User: The target is a CopG family transcriptional regulator: MNRKIGIVGIIVAERNKNAPLVNQILSEHAEIILARMGIPQKETDTGFISLFVEGNTDRIGSLTGKLGMIKGVTVKSLLISEKEKK
The starting binder is a nanobody: QVQLQESGGGLVQAGGSLRLSCAASGSIGSIYEEDWDRQAPGKQRELVATIYSDGSTQYADSVKGRFTISRDNAKNTVYLQMNSLKPEDTAVYYCNALMEVSNGLYLQYWGQGTQVTVSS

Predicted starting complex, target first:
């Protein structure tokens, strides 16, 4: 299994409309999410979410892929491979 | 430092009711949103209900009309009223909260979970 650790950044436009589905996807991937931070910007109805993630590539890809399919949601990640002990 | 503590779980017959509580303690900031999730054995964790700072709510289709999320700000406690319970509602229920820690920055905090078992 390819295990990764890193950061996922999420920009949620039209936050009032999109937050329920974003939250649903985050809950479905809770096992790979170590921490979540956020900054809501009510003036522009926009949310900024930062996640610290650790998990296999398939689960992280599922998270970012599903989020990225939402119109108005932008997702970027910075991931590194965890080295195996010999 | 913030701690969330769920309570109110237990064994109940189908058709019955339970009220779960999630009490927050510690250095509690402004709460932006609170959620209840659940996870049945062998199943993916799913979002059940959300309450936002403006009081608006959202529910999973599977619980809509049966479950109600509410908040008591004076007690820093969120409730999940679960009516017309079904065996399919059997799960560990987790609360979480997105709380302000500095200048509009919010962190997510989780509870440890409480078991709900619905017998047929």
């Amino acid at each position: 299994m390819n295990r990764k650790i890193g950061i996922v950044g999420i920009i949620v436009a039209e936050r009032n409309k999109n937050a329920p589905l974003v939250n649903q996807i985050l809950s479905e991937h809770a096992e790979i999410i170590l921490a979540r931070m956020g900054i809501p910007q009510k003036e522009t109805d926009t949310g900024f979410i930062s996640l610290f993630v650790e998990g296999n590539t398939d689960r992280i890809g599922s998270l970012t892929g599903k989020l990225g399919m939402i119109k108005g949601v932008t997702v970027k990640s910075l991931l590194i491979s965890e080295k195996e002990k010999k | 430092q913030v701690q969330l503590q769920e309570s109110g779980g237990g064994l109940v017959q189908a058709g019955g009711s339970l009220r779960l509580s999630c009490a927050a303690s510690g250095s509690i900031g402004s709460i932006y949103e609170e959620d209840w999730d659940r996870q049945a054995p062998g199943k993916q964790r799913e979002l059940v209900a959300t309450i936002y700072s403006d009081g608006s709510t959202q529910y999973a289709d599977s619980v809509k009309g049966r479950f109600t999320i509410s908040r008591d700000n004076a007690k820093n406690t969120v409730y999940l009223q679960m009516n017309s319970l079904k065996p399919e509602d059997t799960a560990v229920y987790y609360c979480n909260a997105l709380m302000e820690v500095s200048n509009g920055l919010y962190l997510q905090y989780w509870g440890q979970g409480t078991q709900v078992t619905v017998s047929s």
Where do they meet?

Expert: Along a target strand and nearby helices. Numbering each chain sequentially, the binder's CDR3 pairs backbones with target R36 and G38, CDR1 and CDR2 hydrogen-bond to target R15 and N23, and the framework meets the helix around target S27. All structures and changes in binding here are computed, not measured.

User: What does Q58->V do in the binder's CDR2?

Expert: It is predicted to be tolerated. Valine rests against target P20 as glutamine does, so the amide seems dispensable. The starting design remains the current lead.

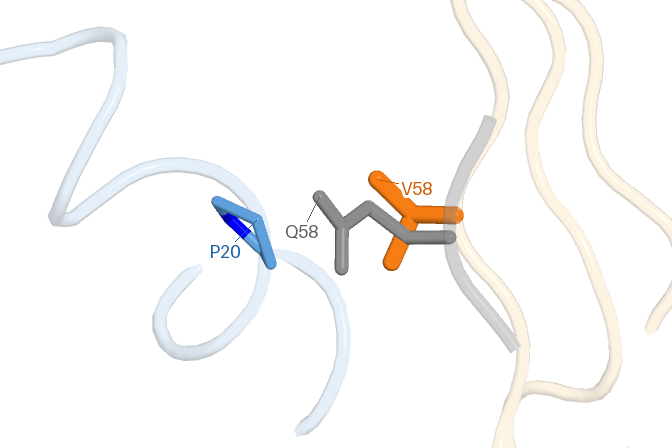
Q58->V beside target P20, with the old side chain gray, the new one orange and target residues blue. The close-ups each come from a single predicted structure, whose polar contacts are dashed; only those that persist from model to model count as bonds in the text.

User: And Y32->W/E33->Y in CDR1?

Expert: The modelled interface deteriorates sharply. Binder Y32 normally hydrogen-bonds to target R15 and touches P40, while binder E33 hydrogen-bonds to target N23. The variant cannot be placed reliably, and neither substitution can be singled out.

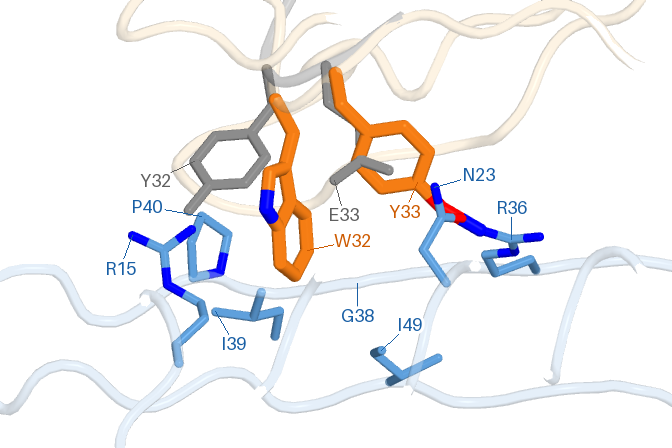
Y32->W/E33->Y near target R15, N23 and P40.

User: What about E33->V alone?

Expert: This is predicted to be severely damaging, with no dependable binding arrangement. Valine's side chain cannot hydrogen-bond to target N23, which suggests that this bond matters.

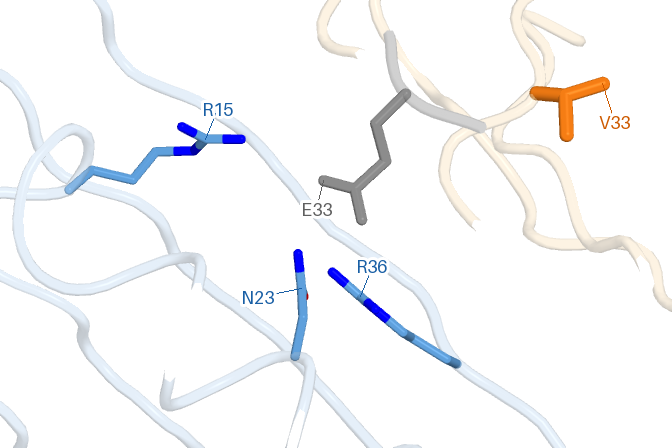
E33->V laid onto the earlier design's pose, near target R15, N23 and R36.

User: How does L105->R fare in CDR3?

Expert: The modelled interface deteriorates. Leucine lies against target I39, whereas the arginine variant's position is uncertain. A charge probably suits that hydrophobic neighbor poorly.

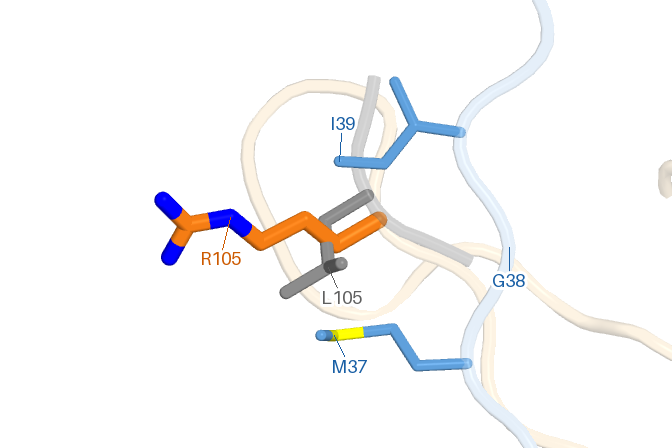
L105->R beside target M37, G38 and I39.

User: And Y106->T/Q108->D, further along that loop?

Expert: Heavy damage is predicted. Binder Y106 and Q108 pair with the backbone of target G38 and R36, and also contact P40 and R36, respectively. The variant has no trustworthy placement, and the effects of its substitutions cannot be separated.

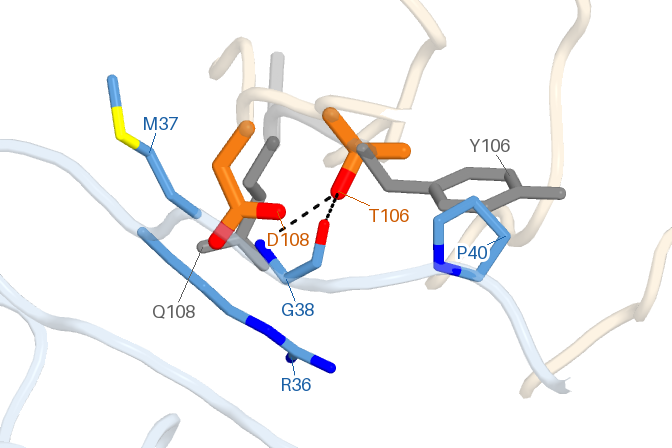
Y106->T/Q108->D along target R36, G38 and P40.

User: What happens with L98->M in CDR3?

Expert: The modelled interface improves greatly, and this becomes the current lead. Leucine only grazes target R36, while methionine settles against it. The longer, flexible side chain plausibly fills space that the branched one cannot reach.

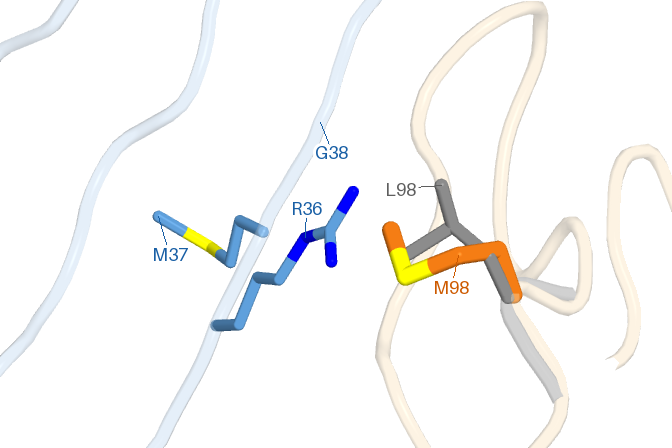
L98->M beside target R36, M37 and G38.

User: With M98 in place, what does Y106->W do?

Expert: It is predicted to be very damaging. Tryptophan keeps the backbone bond to target G38 and the contact with P40, and also presses against G38. These contacts do not explain the loss, though the larger ring may crowd the strand.

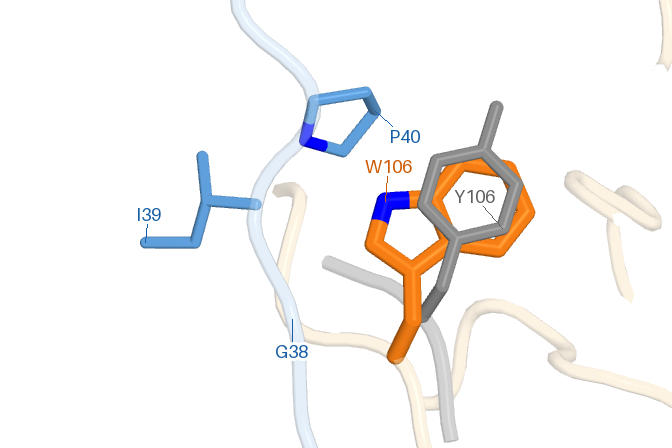
Y106->W beside target G38, I39 and P40.

User: And Y32->R?

Expert: The modelled interface deteriorates badly. Tyrosine hydrogen-bonds to target R15 and lies against both R15 and P40, but the variant finds no convincing position. Losing the ring and bringing a positive charge near R15 could both contribute.

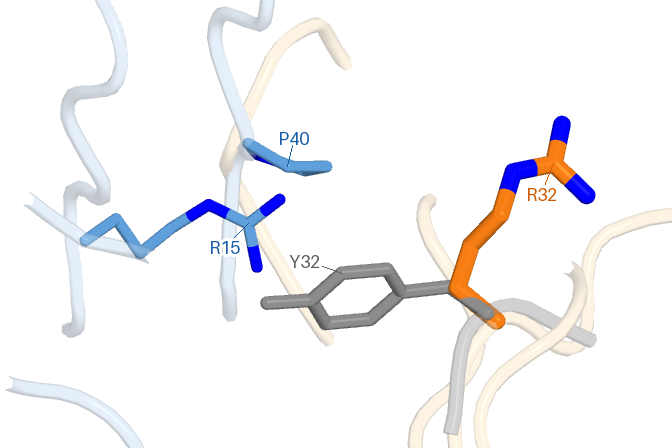
Y32->R laid onto the earlier design's pose, near target R15 and P40.

User: How about E33->Q?

Expert: It is predicted to be advantageous and joins M98 in the current lead. Glutamine keeps glutamate's hydrogen bond to target N23, so the contacts do not explain the gain. A neutral amide may be cheaper to bury while offering the bond valine cannot.

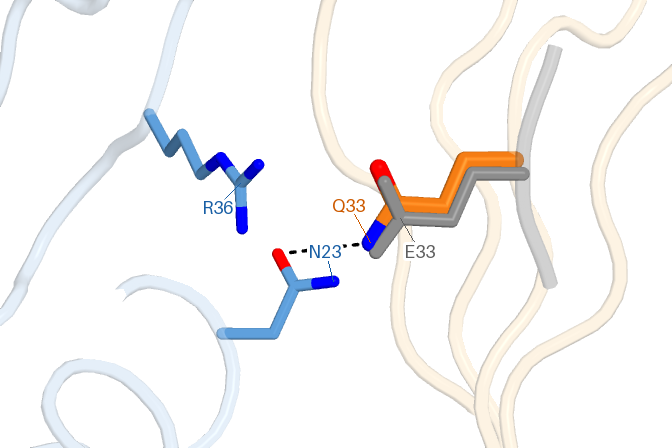
E33->Q near target N23 and R36.

User: What comes of S53->D/Q108->Y, in CDR2 and CDR3?

Expert: The modelled interface improves, and both are carried forward. Serine hardly reaches target K42, whereas aspartate forms a salt bridge with it. Tyrosine keeps glutamine's backbone bond and contact with target R36.

Elsewhere, binder Y32 gains contact with target K42, binder W110 meets target I33, and binder M98 shifts from target R36 to G38. Charge pairing and a ring against arginine are both plausible benefits, but neither is tested alone.

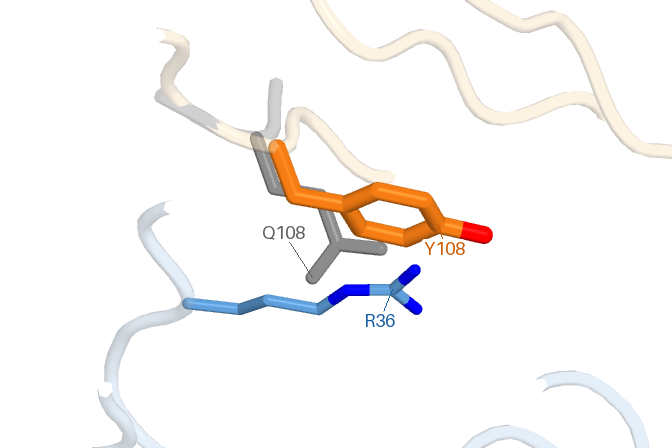
Q108->Y beside target R36.

User: What does Y106->H do?

Expert: The prediction is that it is tolerated, leaving the current lead unchanged. Histidine preserves the backbone bond to target G38 and the contact with P40, so a smaller ring seems sufficient. Binder L107 gains contact with target M37 as binder L105 loses target I39.

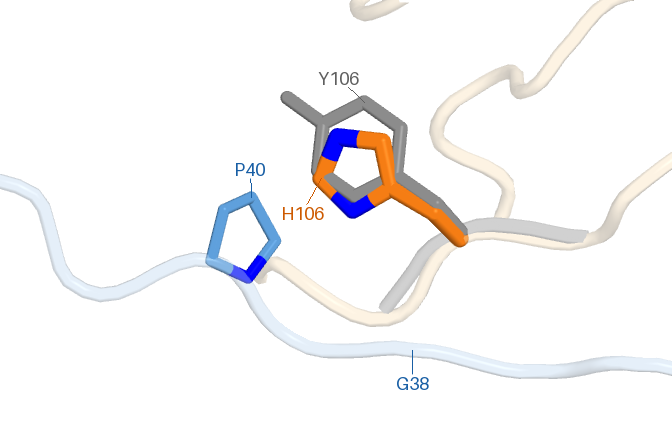
Y106->H beside target G38 and P40.

User: And Y106->V?

Expert: Here the modelled interface deteriorates steeply. Valine retains the backbone bond and touches target G38 and P40, but binder Y32 loses its bond to target R15, and binder M98 and L105 lose target G38 and I39. A modest, flat ring may support its neighbors better than a branched side chain does.

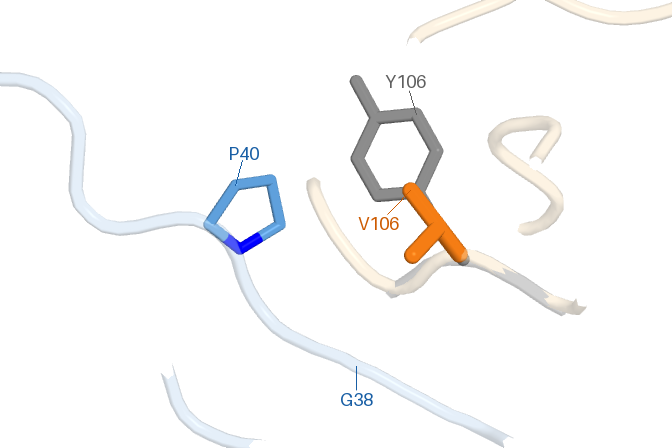
Y106->V beside target G38 and P40.

User: What about Y32->F/L107->I?

Expert: The pair is predicted to be tolerated, without displacing the current lead. Phenylalanine gives up the hydrogen bond to target R15 but rests against R15, P40 and K42, suggesting that the ring matters more than the hydroxyl. Binder residue 107 only brushes target R36 and M37 either way.

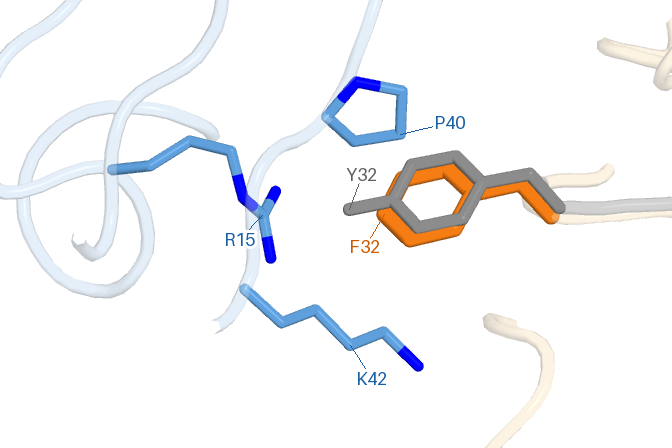
Y32->F among target R15, P40 and K42.

User: And L107->I by itself?

Expert: The modelled interface holds steady, and the current lead stays. Both side chains just skim target R36 and M37. This also makes it unlikely that isoleucine masks a large cost of F32.

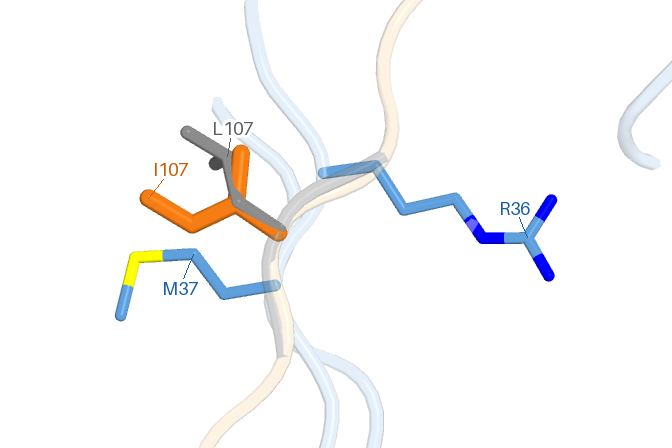
L107->I near target R36 and M37.

User: How does Y32->K/Y108->R fare?

Expert: It is predicted to be highly damaging, leaving the binder's placement unresolved. Positive side chains replace rings that meet target R15, K42 and R36, so repulsion is plausible, though either substitution could be responsible.

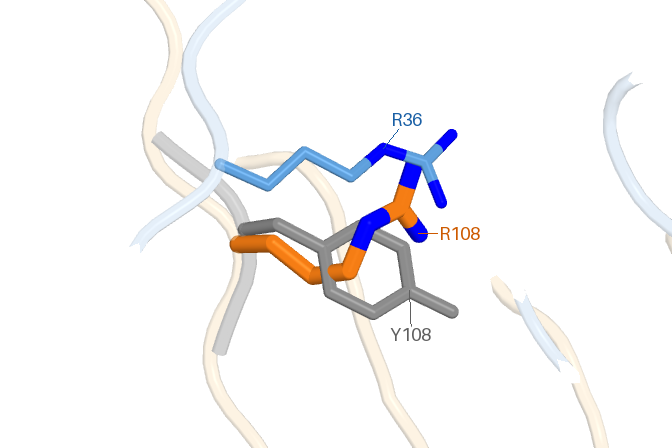
Y108->R laid onto the earlier design's pose, beside target R36.

User: And Q58->F?

Expert: The modelled interface is essentially unchanged, so Q58 stays. Phenylalanine keeps the contact with target P20 and adds Q24, to no evident benefit. As with valine, the position seems permissive.

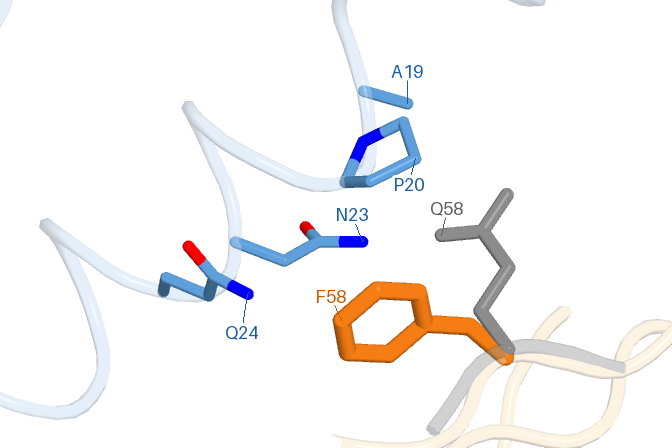
Q58->F near target P20 and Q24.

User: Which design is best overall?

Expert: The one carrying E33->Q/S53->D/L98->M/Q108->Y, with a confidently predicted interface far better than the starting one: QVQLQESGGGLVQAGGSLRLSCAASGSIGSIYQEDWDRQAPGKQRELVATIYDDGSTQYADSVKGRFTISRDNAKNTVYLQMNSLKPEDTAVYYCNAMMEVSNGLYLYYWGQGTQVTVSS

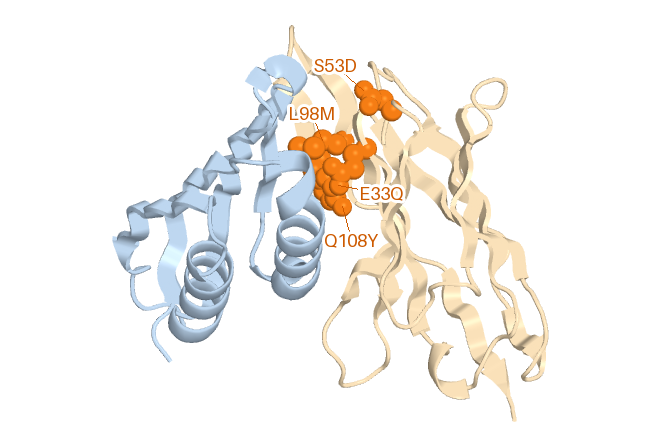
The final complex, with the target pale blue, the binder pale orange and side chains that differ from the start as orange spheres.

User: So what does this target want from a binder?

Expert: The predictions favor CDR3 backbone pairing with target R36 and G38, supported by methionine at binder position 98, hydrophobic leucine at 105, and tyrosine or histidine at 106. They favor tyrosine or phenylalanine at binder 32 against target R15 and P40, and glutamine at binder 33 bonding to target N23. Binder D53 and Y108, facing target K42 and R36, are favored as a pair.

Binder positions 58 and 107 accept the substitutions tried, and the framework contacts go untested. The predictions argue against arginine at binder 32 or 105, valine at 33, and tryptophan or valine at 106, and more tentatively against adding positive charge near this site's arginines and lysine.